Designing a minibinder against an Rrf2 family regulator

The target is an Rrf2 family transcriptional regulator from Alphaproteobacteria.

Target sequence: MLSQQSRYALKALIHLASRNPEKPHPTAEIASACNVPRKFLEAILLDLKVAGLVHSTRGKLGGYSLARSPQSITFGDVIRVTDGPLALLHCASKKFYRRCLDCPDEQACQLRAIMIEARDKLSAVLDNRSLADAMNGGAGGILDDQTAPLET

Starting binder sequence: DEFFEFEAYRALKRYEGFREEGEDPEDREEFAELAREQGEKLLRLLERPDFARLPPELRREFRRAVREYRRQ

Folding the sequences together gives this model.
């Protein structure tokens, strides 16, 4: 299951990508625009900075900007930063593995093999979609507020 | 084990990052609490059996951060 952290991270990065991605955006702006609690967002942005997906600029007058183009950042990249390895998330199979007493390795290997296959297929899908795809896939460019609708 | 290494690395980097952010007096109280939460997590992760299987460099950085946290 995609965690709340991953959802918020994707929302924040799409916000940065949509709004002059090279300019620093204060955490308060991002939190307000994405409707994310600020302290939660601060932890997420720090994770993204450590992973090299955003840069931070000093002080309260600074903020965060994308470190790479939106085309080069995949959904898989972001989710691995916030949730770690793409597993079939916190499924009962992890708890099942811990509860197996005598043959955890043999039964766990069979169940883990199925879960690994599911993870690999999920990773292939998520690694084939970028932040730019989320911005451009449906809308392309965004018109100003002039009379012409986004139809262009 | 892959997940444990991820947890340990993230906790370490969050601790270090929140400590650095707390150097600004205006934000000190907020980031000090965040750093404390991660510092307590470092202590719990250090006690996990899998800690010894982490890469040596990560173990060294982790122990350094724990020593720093304990001095506070």
């Amino acid at each position: 299951m995609l965690s709340q952290q991953s959802r918020y991270a994707l929302k924040a990065l799409i916000h940065l990508a949509s709004r002059n991605p090279e300019k620093p955006h204060p955490t308060a702006e991002i939190a307000s625009a994405c409707n994310v609690p600020r302290k939660f967002l601060e932890a997420i942005l720090l994770d993204l900075k450590v992973a090299g997906l955003v840069h931070s600029t000093r002080g309260k007058l600074g903020g965060y900007s994308l470190a790479r183009s939106p085309q080069s950042i995949t959904f898989g990249d972001v989710i691995r930063v916030t949730d770690g390895p793409l597993a079939l998330l916190h499924c009962a199979s992890k708890k099942f593995y811990r509860r197996c007493l005598d043959c955890p390795d043999e039964q766990a290997c069979q169940l883990r093999a199925i879960m690994i296959e599911a993870r690999d297929k999920l990773s292939a899908v998520l690694d084939n979609r970028s932040l730019a795809d989320a911005m451009n896939g449906g809308a392309g460019g965004i018109l100003d507020d002039q009379t012409a609708p986004l139809e262009t | 084990d892959e997940f444990f290494e991820f947890e340990a690395y993230r906790a370490l980097k969050r601790y270090e990052g929140f400590r650095e952010e707390g150097e600004d007096p205006e934000d000190r109280e907020e980031f000090a609490e965040l750093a404390r939460e991660q510092g307590e997590k470092l202590l719990r992760l250090l006690e996990r059996p899998d800690f010894a299987r982490l890469p040596p460099e990560l173990r060294r950085e982790f122990r350094r951060a724990v020593r720093e946290y304990r001095r506070q």

All structures and binding changes described here are computational predictions, not measurements.

In the first round, F3H with R10H is likely a major setback. In the starting design, binder Phe3 in the first helix only grazes target Asp83 and Pro85, while Arg10 lies against target Asp47 and hydrogen-bonds to the backbone of Thr82. The variant cannot be placed reliably on the target. Histidine is shorter than arginine and mostly uncharged, so it may fail to reach that backbone, though either change could be responsible. The starting design remains the current lead.

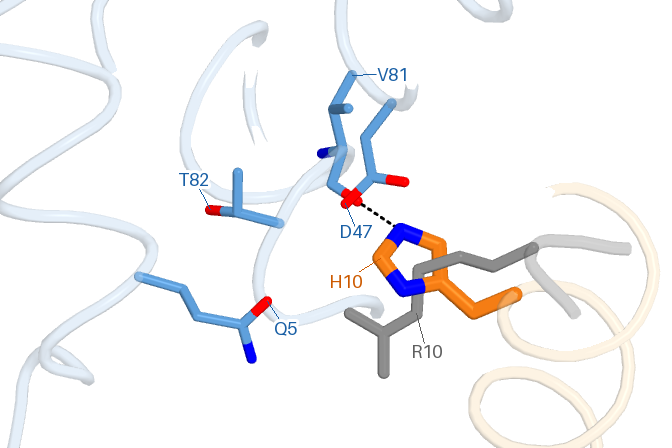
R10H beside target Gln5, Asp47, Val81 and Thr82, with the old side chain in gray, the new one in orange and the target's residues in blue. Throughout, dashed lines are the polar contacts of just the one model drawn; a bond that most other predictions lack is treated as absent in the text.

For the variant carrying K13I and E26D, predicted affinity is far lower than that of the current lead. Binder Lys13 in the first helix rests on target Val50, and Glu26 in the loop forms a salt bridge with target Lys60. The variant has no dependable bound structure. Both replacements shorten the side chain, and lost reach at either site is a possible explanation.

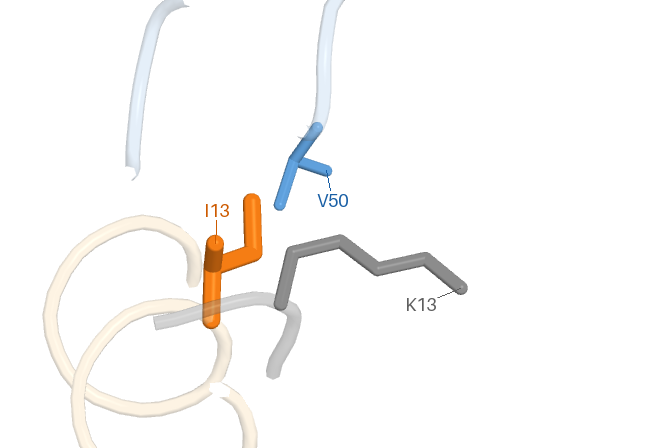
K13I beside target Val50.

With E16Q and L34M, predicted binding improves over the current lead. Position 16 in the first helix makes no lasting contact with the target as either residue. In the second helix, Leu34 only brushes target Glu42, whereas Met34 settles against target Lys39. Elsewhere, binder Phe3 gains contact with target Pro85, and Glu26 loses its packing against target Lys60. The longer, flexible methionine plausibly suits the hydrocarbon stem of the lysine, although its effect cannot be separated from that of removing a charge at position 16. Both changes are carried forward.

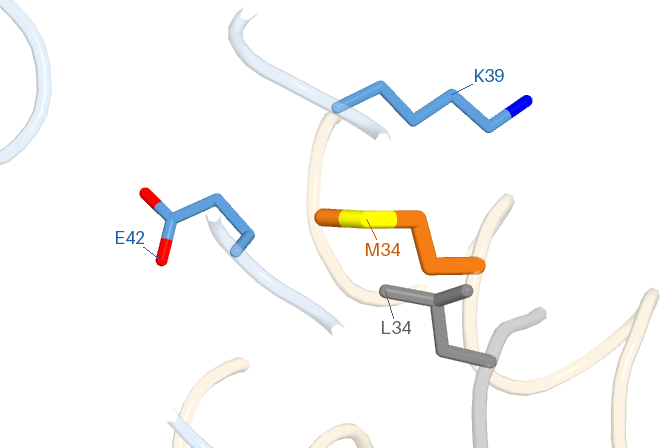
L34M beside target Lys39 and Glu42.

After E2F and F6D, the binder is expected to show a large loss in affinity relative to the current lead. Both sites are early in the first helix. Glu2 has no persistent contact in the current lead, but Phe6 covers target Val81, Asp83 and Gly84, where a helix runs into a loop. No credible complex emerges for the variant. Exchanging that ring for a negative charge near target Asp83 is the more obvious suspect, though E2F may contribute.

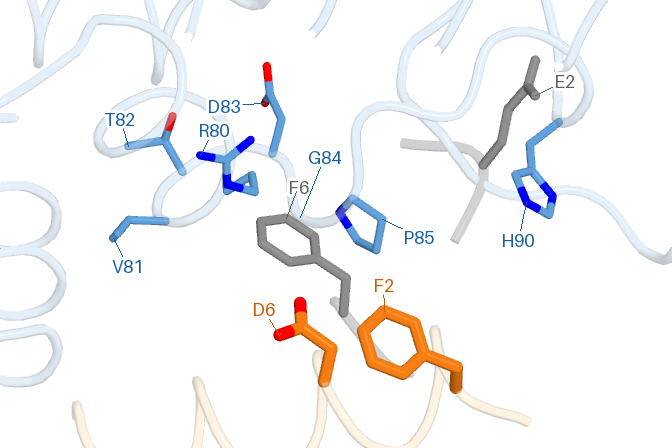
F6D and E2F beside the target stretch from Arg80 to Pro85, together with His90.

Against the target, the Q38N form is predicted to perform on a par with the current lead. Neither glutamine nor asparagine at this position in the binder's second helix keeps up a contact with the target. Shortening an amide side chain outside the interface apparently matters little, and the change is not retained.

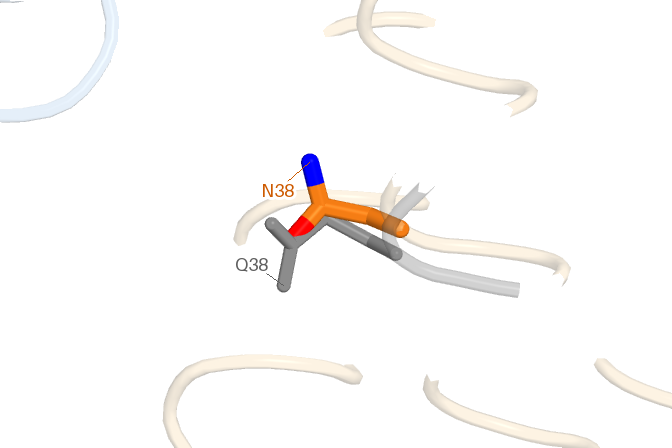
Q38N, with no target residue near enough to be drawn.

F6M with R10Y is likely a severe setback. In the current lead, binder Phe6 lies over target Val81, Asp83 and Gly84, and Arg10 touches Asp47 while hydrogen-bonding to Gln5 and the Thr82 backbone. The variant's position on the target is uncertain. Methionine lacks the flat face of phenylalanine, and tyrosine lacks arginine's charge and its array of hydrogen-bond donors. Either loss could account for the result.

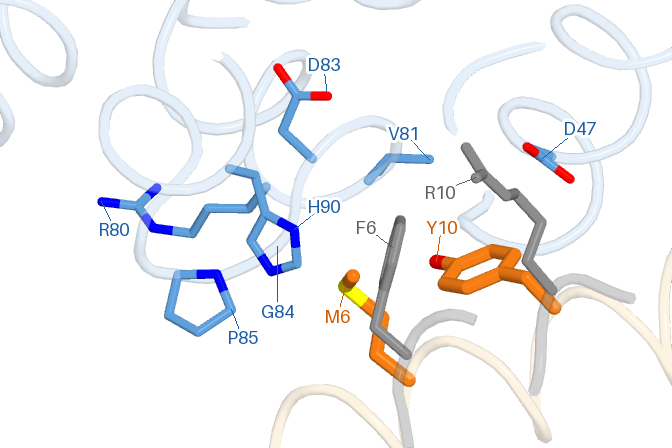
F6M and R10Y beside target residues including Asp47, Val81, Asp83 and Gly84.

For variant F6V, computed affinity is much lower than that of the current lead. Binder Val6 gives up the contacts that phenylalanine makes with target Val81, Asp83 and Gly84, and meets target Phe96 instead. Because this change stands alone, it shows that position 6 matters in its own right. Hydrophobic character seems insufficient: a small, branched side chain probably cannot cover the backbone exposed around the glycine as a broad ring does.

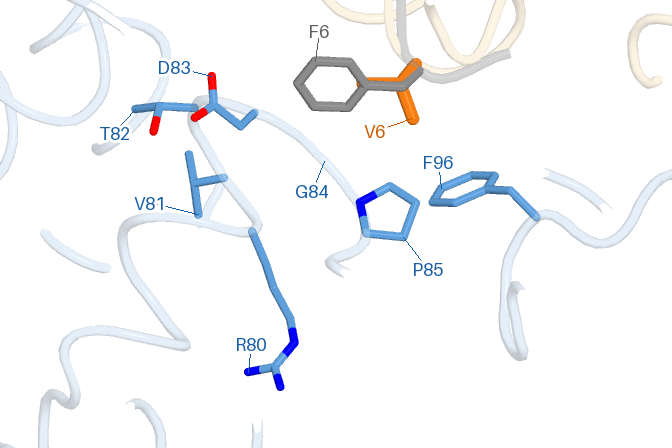
F6V beside target Arg80 through Pro85 and Phe96.

With E7H and E30F, modelled binding improves over the current lead. Position 7 in the first helix has no lasting target contact before or after. In the second helix, Glu30 holds a negative charge close to target Glu42, whereas Phe30 lies against Arg38, Lys39 and Glu42. Binder Asp27 also gains a salt bridge with target Arg38. The ring plausibly relieves repulsion while covering the nonpolar stems of these charged residues, but a contribution from His7 cannot be excluded. Both changes join the current lead.

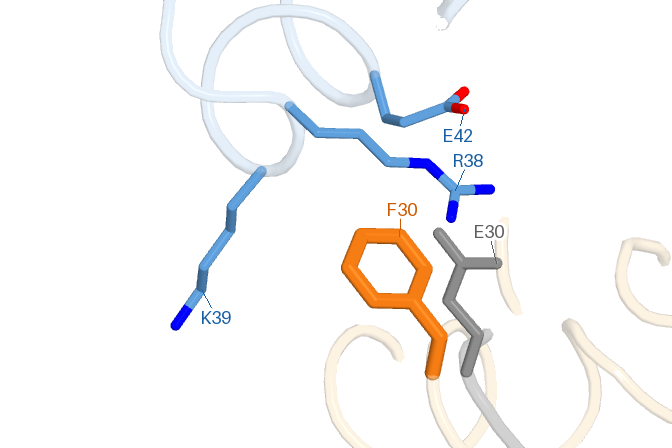
E30F beside target Arg38, Lys39 and Glu42.

After D27W and F31R, the binder is predicted to show a loss in affinity relative to the current lead. In the loop, Trp27 replaces the salt bridge to target Arg38 with simple packing. In the second helix, Arg31 makes the opposite trade, forming a salt bridge with target Glu42 where Phe31 rested against it. Binder Phe30 loses touch with Arg38, and Met34 with Glu42. The new charge pair apparently does not repay the lost one and the disturbance to neighboring side chains.

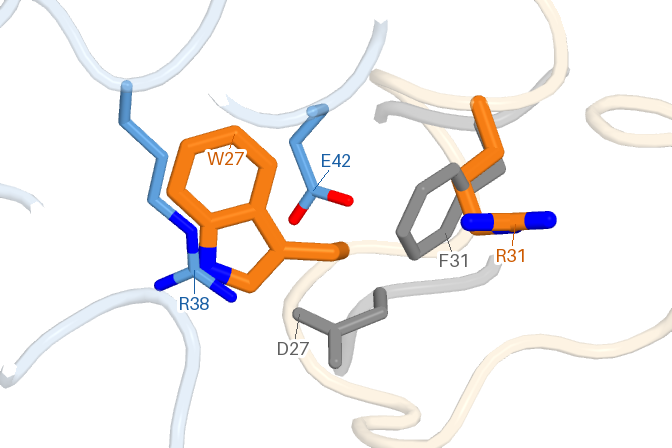
D27W and F31R beside target Arg38 and Glu42.

Against the target, the E23D form is expected to perform about as well as the current lead. Binder Glu23, late in the first helix, makes only glancing contact with Arg58 in a target loop, while Asp23 forms a salt bridge with it. Binder Glu2 and Phe6 also pick up target Phe96, and Phe3 loses target Ala87. A salt bridge at the edge of an interface may yield little because water already solvates both charges well. The change is set aside.

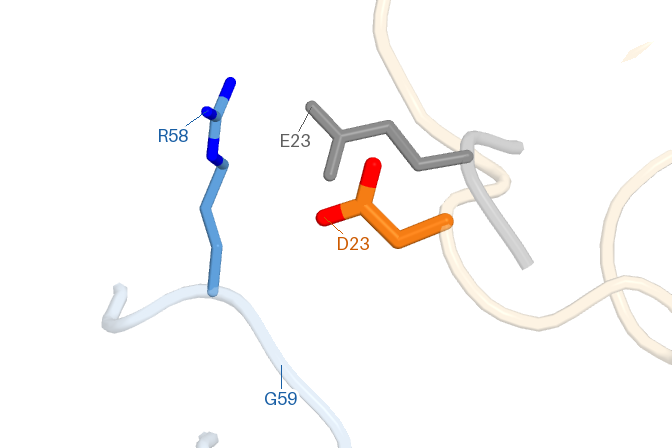
E23D beside target Arg58 and Gly59.

E23F is likely a wash. Binder Phe23 lies against target Arg58, which the glutamate hardly reaches, and Phe3 again loses contact with target Ala87. Aromatic rings often pair well with arginine, yet here neither a ring nor a salt bridge improves predicted binding, which suggests that this contact is peripheral. Glu23 stays.

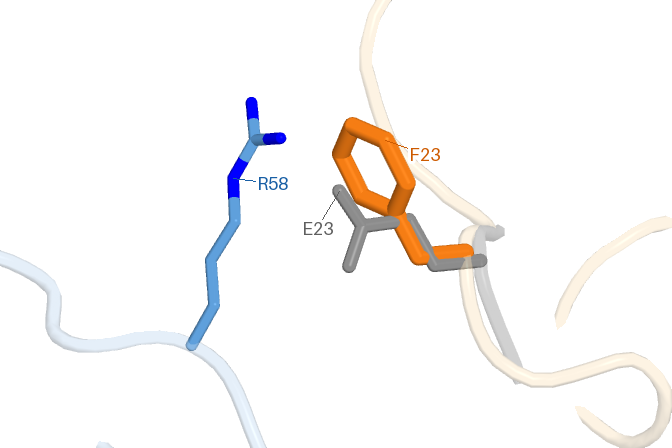
E23F beside target Arg58.

For variant F6L, predicted affinity is lower than that of the current lead. Binder Leu6 only skims target Val81, Asp83 and Gly84, the surface that phenylalanine covers. Binder Arg10 gains a salt bridge with target Asp47, while Phe3 loses target Ala87. The predicted penalty is milder than with valine, although the two are tested on different leads. This fits the inference that a larger aliphatic side chain can fill part of the ring's role, but not all of it.

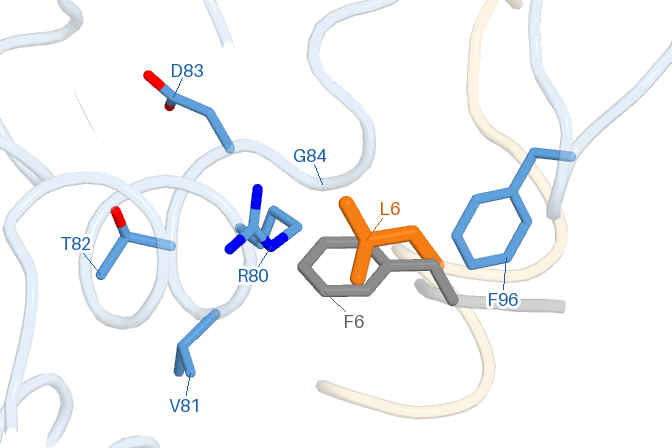
F6L beside target Arg80 through Gly84 and Phe96.

With E21M, computed binding improves over the current lead. Glu21 in the binder's first helix has no stable target contact, whereas Met21 reaches target Leu46, which binder Arg14 and Phe18 also touch. A flexible nonpolar side chain probably extends the cover over this leucine, something a charged glutamate is poorly suited to do. As the only change in the round, E21M earns the credit and is carried forward.

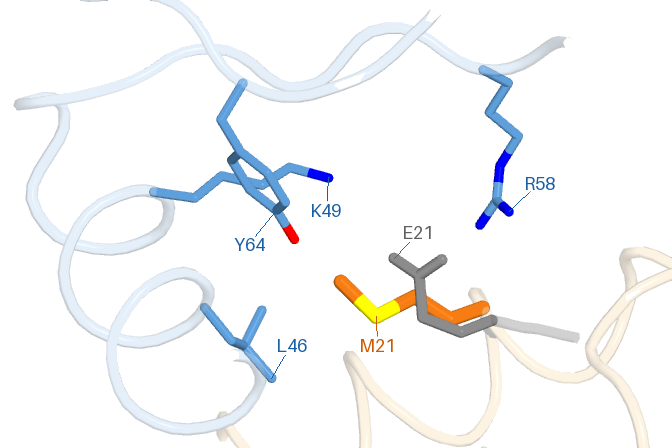
E21M beside target Leu46, Lys49, Arg58 and Tyr64.

After M21Y and D27W, the binder is expected to show a steep loss in affinity relative to the current lead. The changes remove the methionine that contacts target Leu46 and the aspartate that pairs with target Arg38, and no trustworthy bound arrangement is found. Trp27 also appeared in an earlier unfavorable pair, where the interface was still defined. The rigid tyrosine may therefore add a poor fit of its own, but neither change is tested alone.

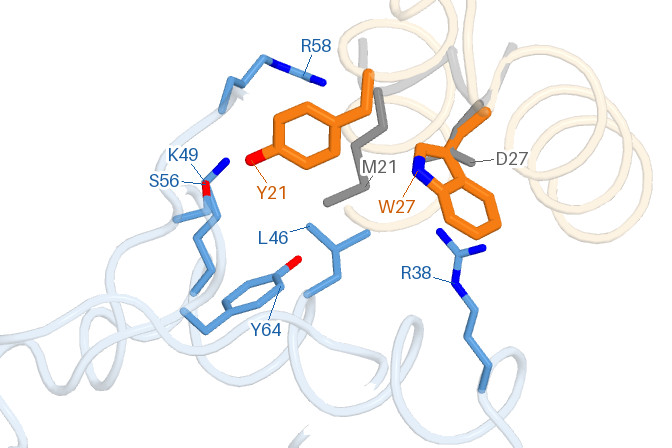
D27W and M21Y, laid onto the earlier design's pose, beside target residues including Arg38, Leu46 and Arg58.

Against the target, the F18R form is predicted to perform far worse than the current lead. Binder Phe18 in the first helix sits against Glu42, Ala43 and Leu46 of a target helix, and with arginine in its place the binder cannot be positioned with any certainty. The nearby acidic residues might seem to invite a positive charge, but the alanine and leucine offer a nonpolar surface where burying that charge is probably costly.

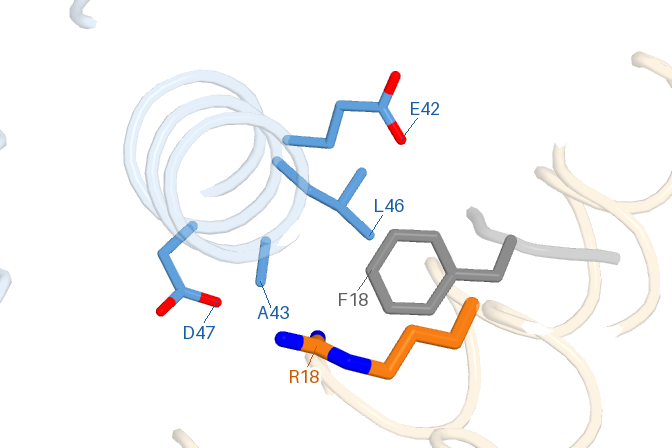
F18R beside target Glu42, Ala43, Leu46 and Asp47.

R14K with D24W is likely a large setback. Lys14 in the first helix preserves the arginine's contact with target Leu46 and its salt bridge with Asp47, but loses the hydrogen bond to Gln5. In the loop, Trp24 reaches target Arg58, where Asp24 had no lasting contact, and binder Arg10 gains a salt bridge with target Asp47. The missing hydrogen bond or an altered loop shape could be involved, but the contacts do not fully explain so large a predicted loss.

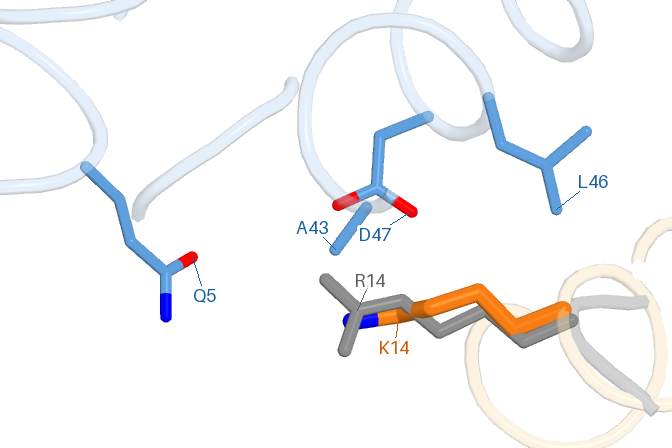
R14K beside target Gln5, Ala43, Leu46 and Asp47.

The best design overall carries E7H, E16Q, E21M, E30F and L34M. It is predicted to bind far better than the starting design, and its interface is modelled with confidence.

Final binder sequence: DEFFEFHAYRALKRYQGFREMGEDPEDREFFAEMAREQGEKLLRLLERPDFARLPPELRREFRRAVREYRRQ

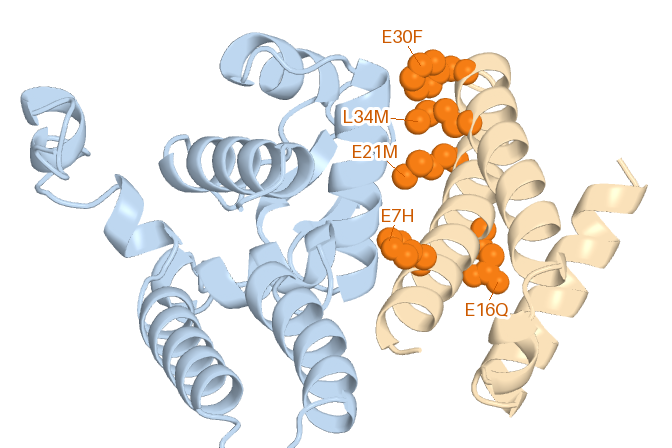
The final complex, with the target in pale blue, the binder in pale orange and the side chains that differ from the start as orange spheres.

The predictions favor a first helix anchored by phenylalanine at positions 6 and 18, the former over target Val81, Asp83 and Gly84 and the latter over Glu42, Ala43 and Leu46. They also favor a flexible nonpolar methionine at position 21 beside target Leu46. Arginines at 10 and 14 appear worth keeping for their contacts with target Asp47 and their hydrogen bonds to the Thr82 backbone and Gln5, respectively, although each is replaced only alongside another change. Binder Tyr9 and Lys13 cover target Val50, while Phe3 meets Pro85 and His90.

Around target Arg38, Lys39 and Glu42, the favored arrangement is a set of large nonpolar side chains, Phe30, Phe31 and Met34, flanked by Asp27 and Glu37 in salt bridges with Arg38 and Lys39. The predictions argue against smaller aliphatic residues at position 6 and arginine at 18 and, less directly, against an acid at 30 or tryptophan at 27. Added contact with target Arg58 brings no predicted gain in any variant tried.